Side-chain choices for a nanobody against human EPS8L2

This site on human EPS8L2 posed a mixed chemical problem. Exposed strand backbone offered hydrogen bonds, aromatic and aliphatic side chains offered surface to cover, and acidic residues nearby needed either water or polar partners. A nanobody had to accommodate all of these with its three binding loops, CDR1, CDR2 and CDR3. All structures and outcomes here were computed predictions, and none was tested experimentally.

Target sequence: MHETSQYHVQHLATFIMDKSEAITSVDDAIRKLVQLSSKEKIWTQEMLLQVNDQSLRLLDIESQEELEDFPLPTVQRSQTVLNQLRYPSVLLLVCQDSEQSKPDVHFFHCDEVEAELVHEDIESALADCRLGKKMRPQTLKGHQEKIRQRQSILPPP

Starting nanobody: EVQLVESGGGLVQPGGSLRLSCAASGFTFKNYGMSWVRQAPGKGLEWVATISSSGGATDYVDSVQGRFTISRDNAKKSLYLQMNSLRAEDTAVYYCAREPFKYYNSMLYFDKRGQGTLVTVSS

Residues were numbered sequentially along each chain, not by an antibody scheme. In the starting model, the binder's CDR3 paired with the target strand at T14, CDR2 lay against target W43, and CDR1 reached target D60 and E62. This nanobody was the first running best.

1. N105F, in CDR3, made a far poorer predicted binder. The asparagine had rested against target F15, I16 and E21 and hydrogen-bonded to the backbone of I16. With phenylalanine, the nanobody could not be placed reliably. The ring could not make that bond and may also have been too bulky for the space.

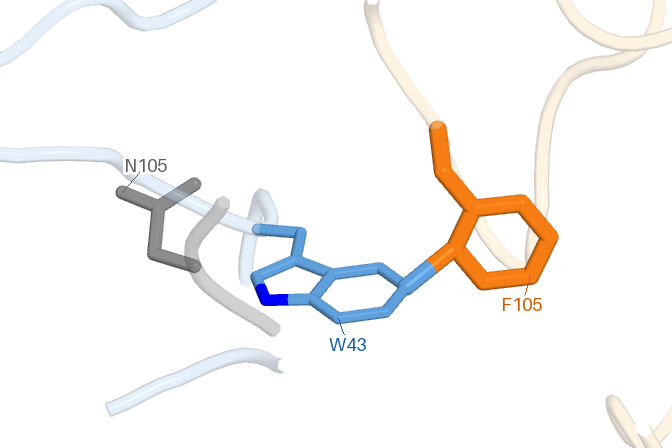
N105F near target W43, with the old binder laid onto the new pose, the old side chain in gray, the new one in orange and the target in blue. In every panel, a dashed line is a polar contact in that particular model; a bond that most other predictions lack is treated as absent in the text.

2. K102E, also in CDR3, gave a much poorer predicted binder. The lysine had paired its backbone with target T14 and laid its side chain against target W43, whereas glutamate left no convincing binding arrangement. An aromatic face attracts cations, so reversing the charge plausibly removed a favorable interaction.

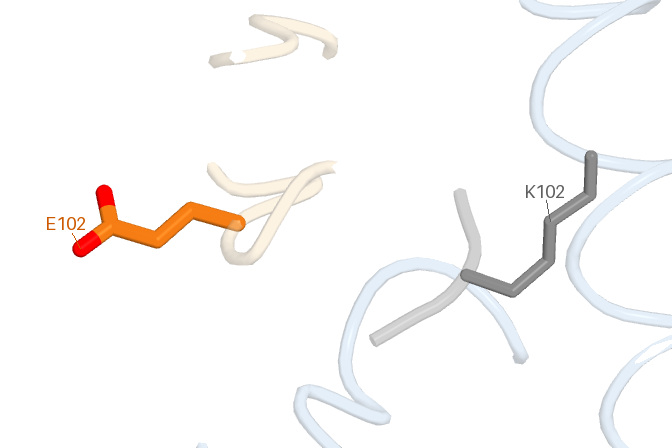
K102E, with the old binder laid onto the new pose and no target residue close enough to be drawn.

3. With K102R, the nanobody was a better predicted binder. Arginine kept both the backbone pairing with target T14 and the contact with target W43, so the contacts alone did not explain the gain. Its flat, positively charged guanidinium group may have suited the tryptophan ring better than lysine's amine did. This design became the running best.

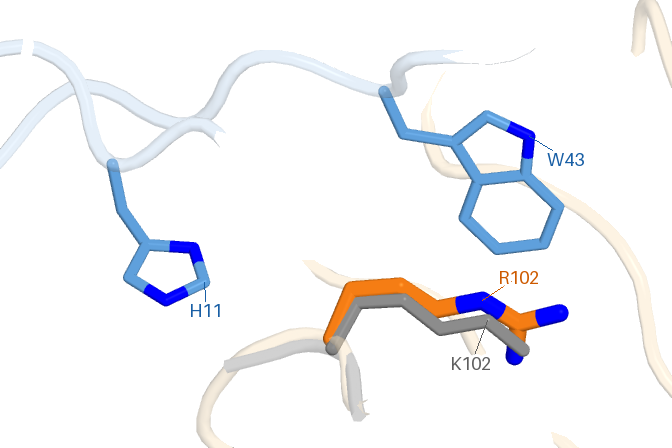
K102R with target H11 and W43.

4. The CDR1 mutation T28L produced a far poorer predicted binder. In the running best, the threonine had hydrogen-bonded to target D60 and E62, and after the swap the binding mode became uncertain. Leucine had no hydroxyl to offer those carboxylates, which probably made it a poor neighbor for this acidic loop.

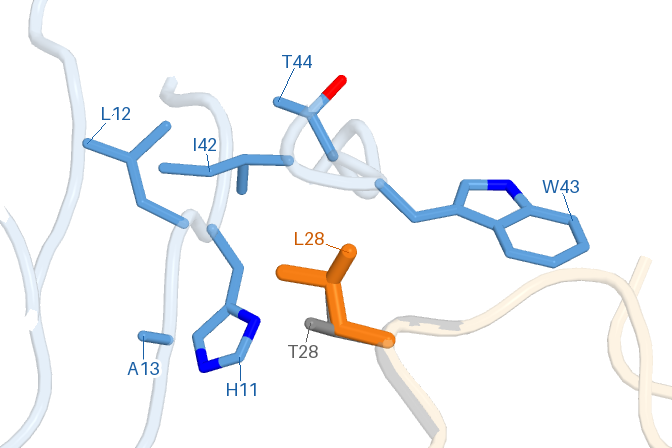
T28L with target H11, L12, A13, I42, W43 and T44, the old binder overlaid on the new pose.

5. S52L in CDR2 and N105S in CDR3 together yielded a much poorer predicted binder. Binder S52 had sat against target W43, and binder N105 against target F15, I16 and E21. No dependable complex emerged for the pair. Leucine might have crowded the tryptophan, or serine might have fitted its site badly, but the effects could not be separated.

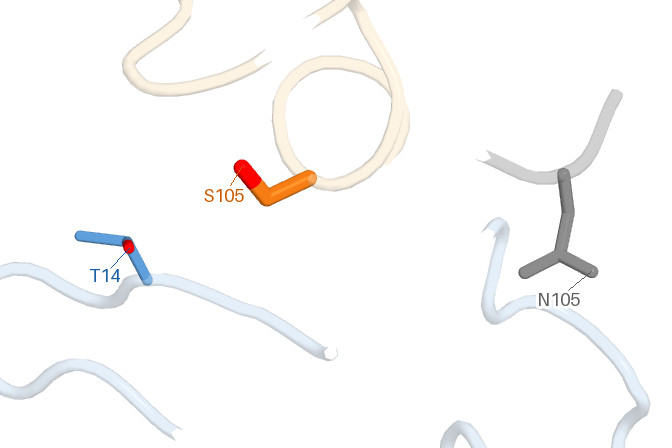
N105S near target T14, the old binder overlaid on the new pose.

6. S52M alone made a far poorer predicted binder. The small serine had fitted against target W43, while methionine left the nanobody without a well-defined position. This suggested limited room beside the ring, consistent with the earlier design containing leucine there.

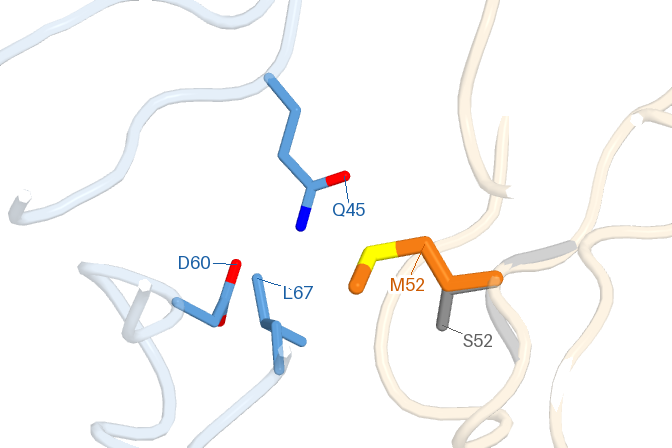
S52M with target Q45, D60 and L67, the old binder laid onto the new pose.

7. The design with Y109N and K112Q, both in CDR3, was a much poorer predicted binder. In the running best, binder Y109 had leaned on target K146, and binder K112 had only grazed target E65. The new complex was too uncertain to interpret. Losing aromatic surface, losing a positive charge near an acid, or both could have been responsible.

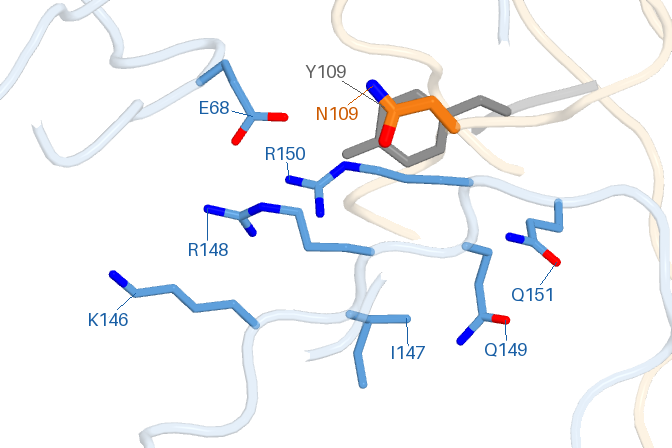
Y109N with target E68 and the stretch from K146 to Q151.

8. F110G, in CDR3, resulted in a far poorer predicted binder. The phenylalanine had made no consistent contact with the target, so lost contacts could not explain why the model no longer settled on a binding mode. The ring may have supported CDR3 from within the nanobody, with glycine leaving the loop too flexible.

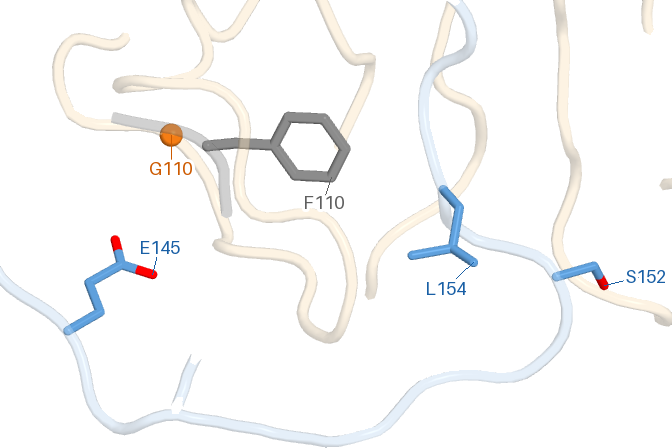
F110G with target E145, S152 and L154.

9. Combining A57S in CDR2 with N105G in CDR3 gave a better predicted binder. Serine lay against target W43 as alanine had. Glycine gave up the asparagine's packing and its bond to target I16, only brushing target E21 and P155, while binder S106 gained a backbone hydrogen bond to target E21.

The asparagine's contacts were therefore dispensable in this setting. Glycine may have allowed a turn less accessible to asparagine, phenylalanine or serine, although neither mutation was tested alone. Both joined K102R in the running best.

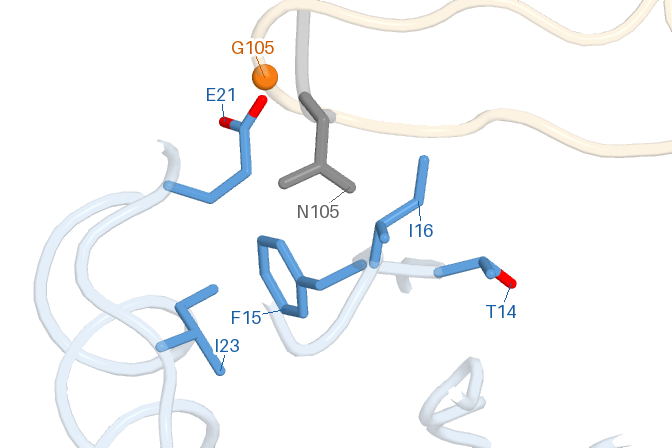
N105G with target T14, F15, I16, E21 and I23.

10. K30H in CDR1 with Y103Q in CDR3 made a much poorer predicted binder. Binder K30 had lacked a lasting target contact, but binder Y103 had covered target T14, I16 and D104 and hydrogen-bonded to target D104 and R150. The mutated nanobody had no trustworthy placement. Loss of the tyrosine was the likelier cause, though the pairing left that unproven.

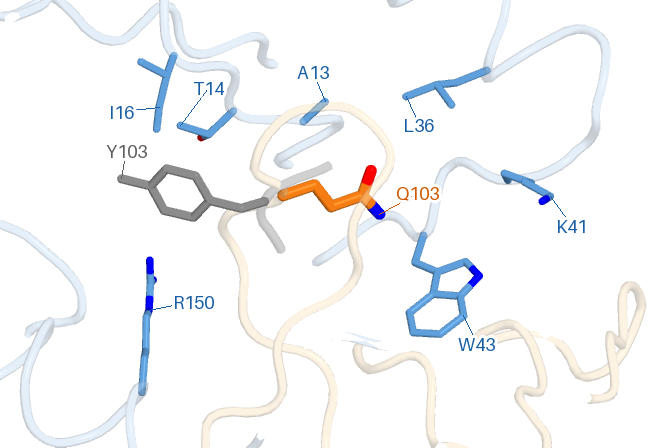
Y103Q with target A13, T14, I16, L36, K41, W43 and R150.

11. After T50Q, in CDR2, the nanobody was a far poorer predicted binder. Threonine had made only glancing contact with target W43, and glutamine gave no reliable complex. So light a contact explained little, but the longer side chain may have crowded the tryptophan or disturbed neighboring binder residues.

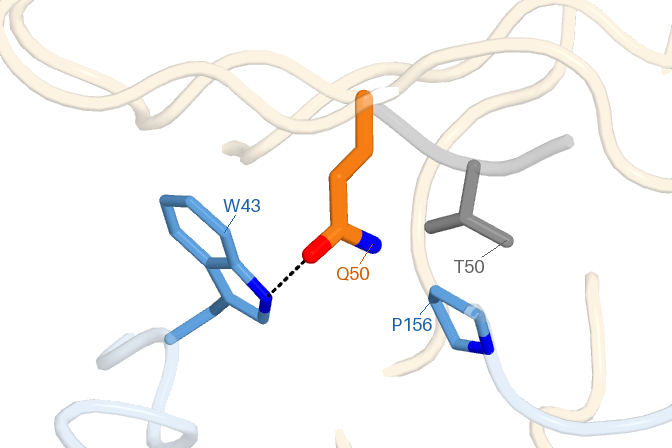
T50Q with target W43 and P156.

12. R102Q produced a much poorer predicted binder. Arginine had paired with the backbone of target T14 and rested on target W43, and with glutamine the binding mode was unresolved. Glutamine could in principle make the same backbone bond, which pointed to the side chain. Taken with the lysine and glutamate variants, this suggested a need for a long, positively charged residue.

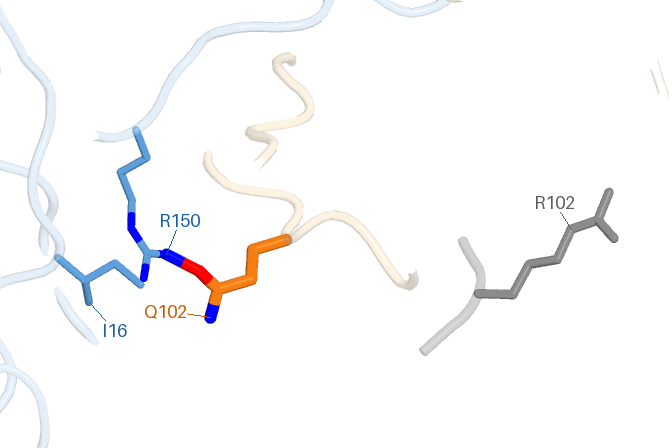
R102Q with target I16 and R150, the old binder overlaid on the new pose.

13. N31R in CDR1 together with S53N in CDR2 gave a poorer predicted binder. Binder N31 had only skimmed target Q45, E46 and I61, whereas arginine formed salt bridges with target E46 and E62. Binder S53 had lacked a regular partner, whereas asparagine met target W43 and hydrogen-bonded to the backbone of target T44. Binder W47 also reached target Q149, and binder D59 reached target Q151 and P156.

However, binder R98 lost its salt bridge with target E65, and binder Y103 lost contact with target I16. The new interactions may have come at the cost of a shifted fit, and neither mutation was kept.

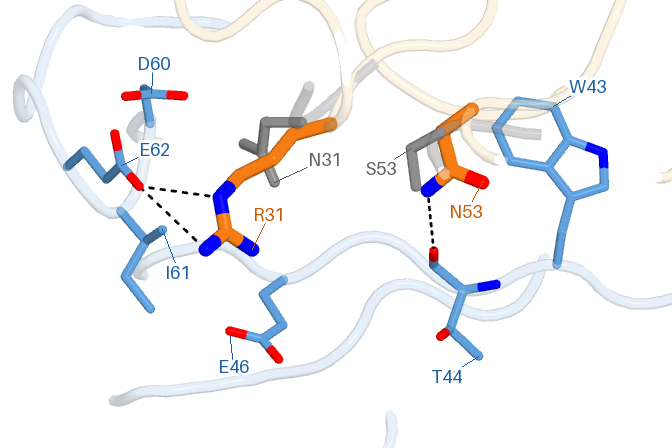
N31R and S53N with target W43, T44, E46, D60, I61 and E62.

14. Y103W made a far poorer predicted binder. Tyrosine had fitted against target T14, I16 and D104 while hydrogen-bonding to target D104 and R150. Tryptophan left the placement in doubt. An aromatic ring alone was apparently not enough, since this one was larger and lacked the hydroxyl.

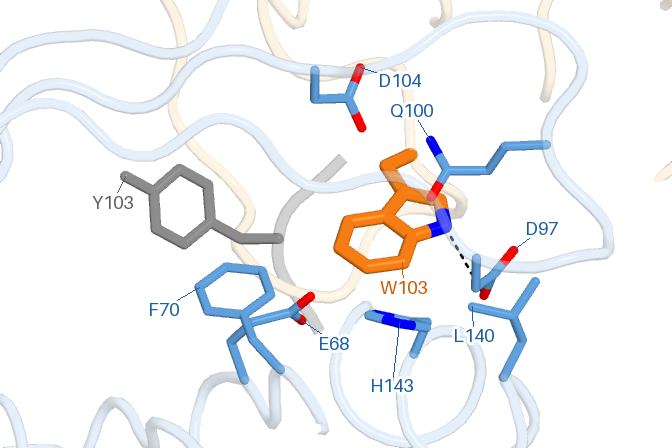
Y103W with target E68, F70, D97, Q100, D104, L140 and H143, the old binder laid onto the new pose.

15. With S53Q in CDR2 and M107K in CDR3, the design was a better predicted binder. Unlike serine, glutamine hydrogen-bonded to the backbone of target T44. Methionine had rested on target I16, whereas lysine lightly touched target Q151, S152 and I153. Binder Y104 gained backbone pairing with target I16 but lost its bonds to the backbone of target K41 and W43, and binder Y103 no longer lay against target I16.

Extended strand pairing may have outweighed those losses, but neither mutation could be credited alone. Design 13 had also gained a bond to target T44 and lost the same packing on target I16, so those changes by themselves did not decide the outcome. Both mutations were kept.

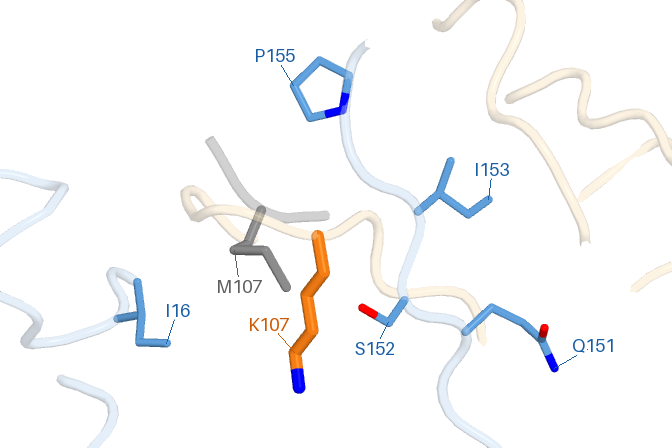
M107K with target I16, Q151, S152, I153 and P155.

The best design overall was design 15, which carried S53Q, A57S, K102R, N105G and M107K. It was a far better predicted binder than the start, with a confidently modelled interface.

Final nanobody: EVQLVESGGGLVQPGGSLRLSCAASGFTFKNYGMSWVRQAPGKGLEWVATISQSGGSTDYVDSVQGRFTISRDNAKKSLYLQMNSLRAEDTAVYYCAREPFRYYGSKLYFDKRGQGTLVTVSS

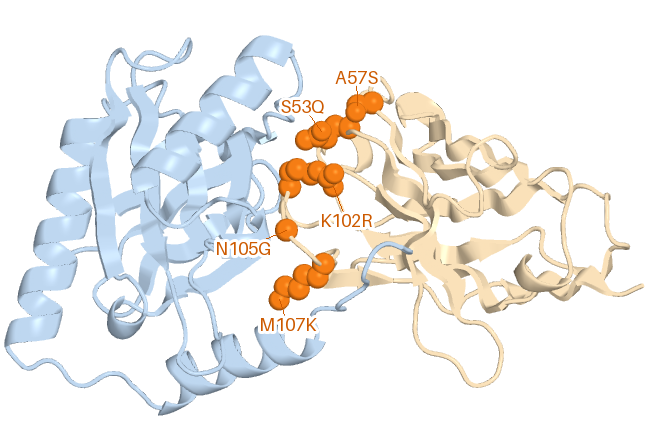
The whole final complex, with the target in pale blue, the binder in pale orange and the side chains that differ from the start as orange spheres.

For this target, the predictions favored a CDR3 that paired its backbone with target T14 and I16, through binder positions 102 and 104. Aromatic side chains flanked that pairing: binder F101 against target H11, L58 and H106, binder Y103 against target T14 and D104, and binder Y104 against target A13, F15 and L36. Binder position 102 did best with a positive charge beside target W43, preferably arginine, and position 103 with tyrosine.

Around this core, the models favored small binder residues at 50, 52 and 57 near target W43. They also favored polar partners for the target's acids, with binder T28, Y32, R98 and Y109 meeting target E62, D60, E65 and E68, respectively. Binder S57 with G105, and Q53 with K107, were supported only as pairs. The predictions argued against added bulk at binder positions 50, 52 and 105, leucine at 28, a neutral or acidic residue at 102, tryptophan at 103, and stripping the side chain from F110, even though it had no steady hold on the target.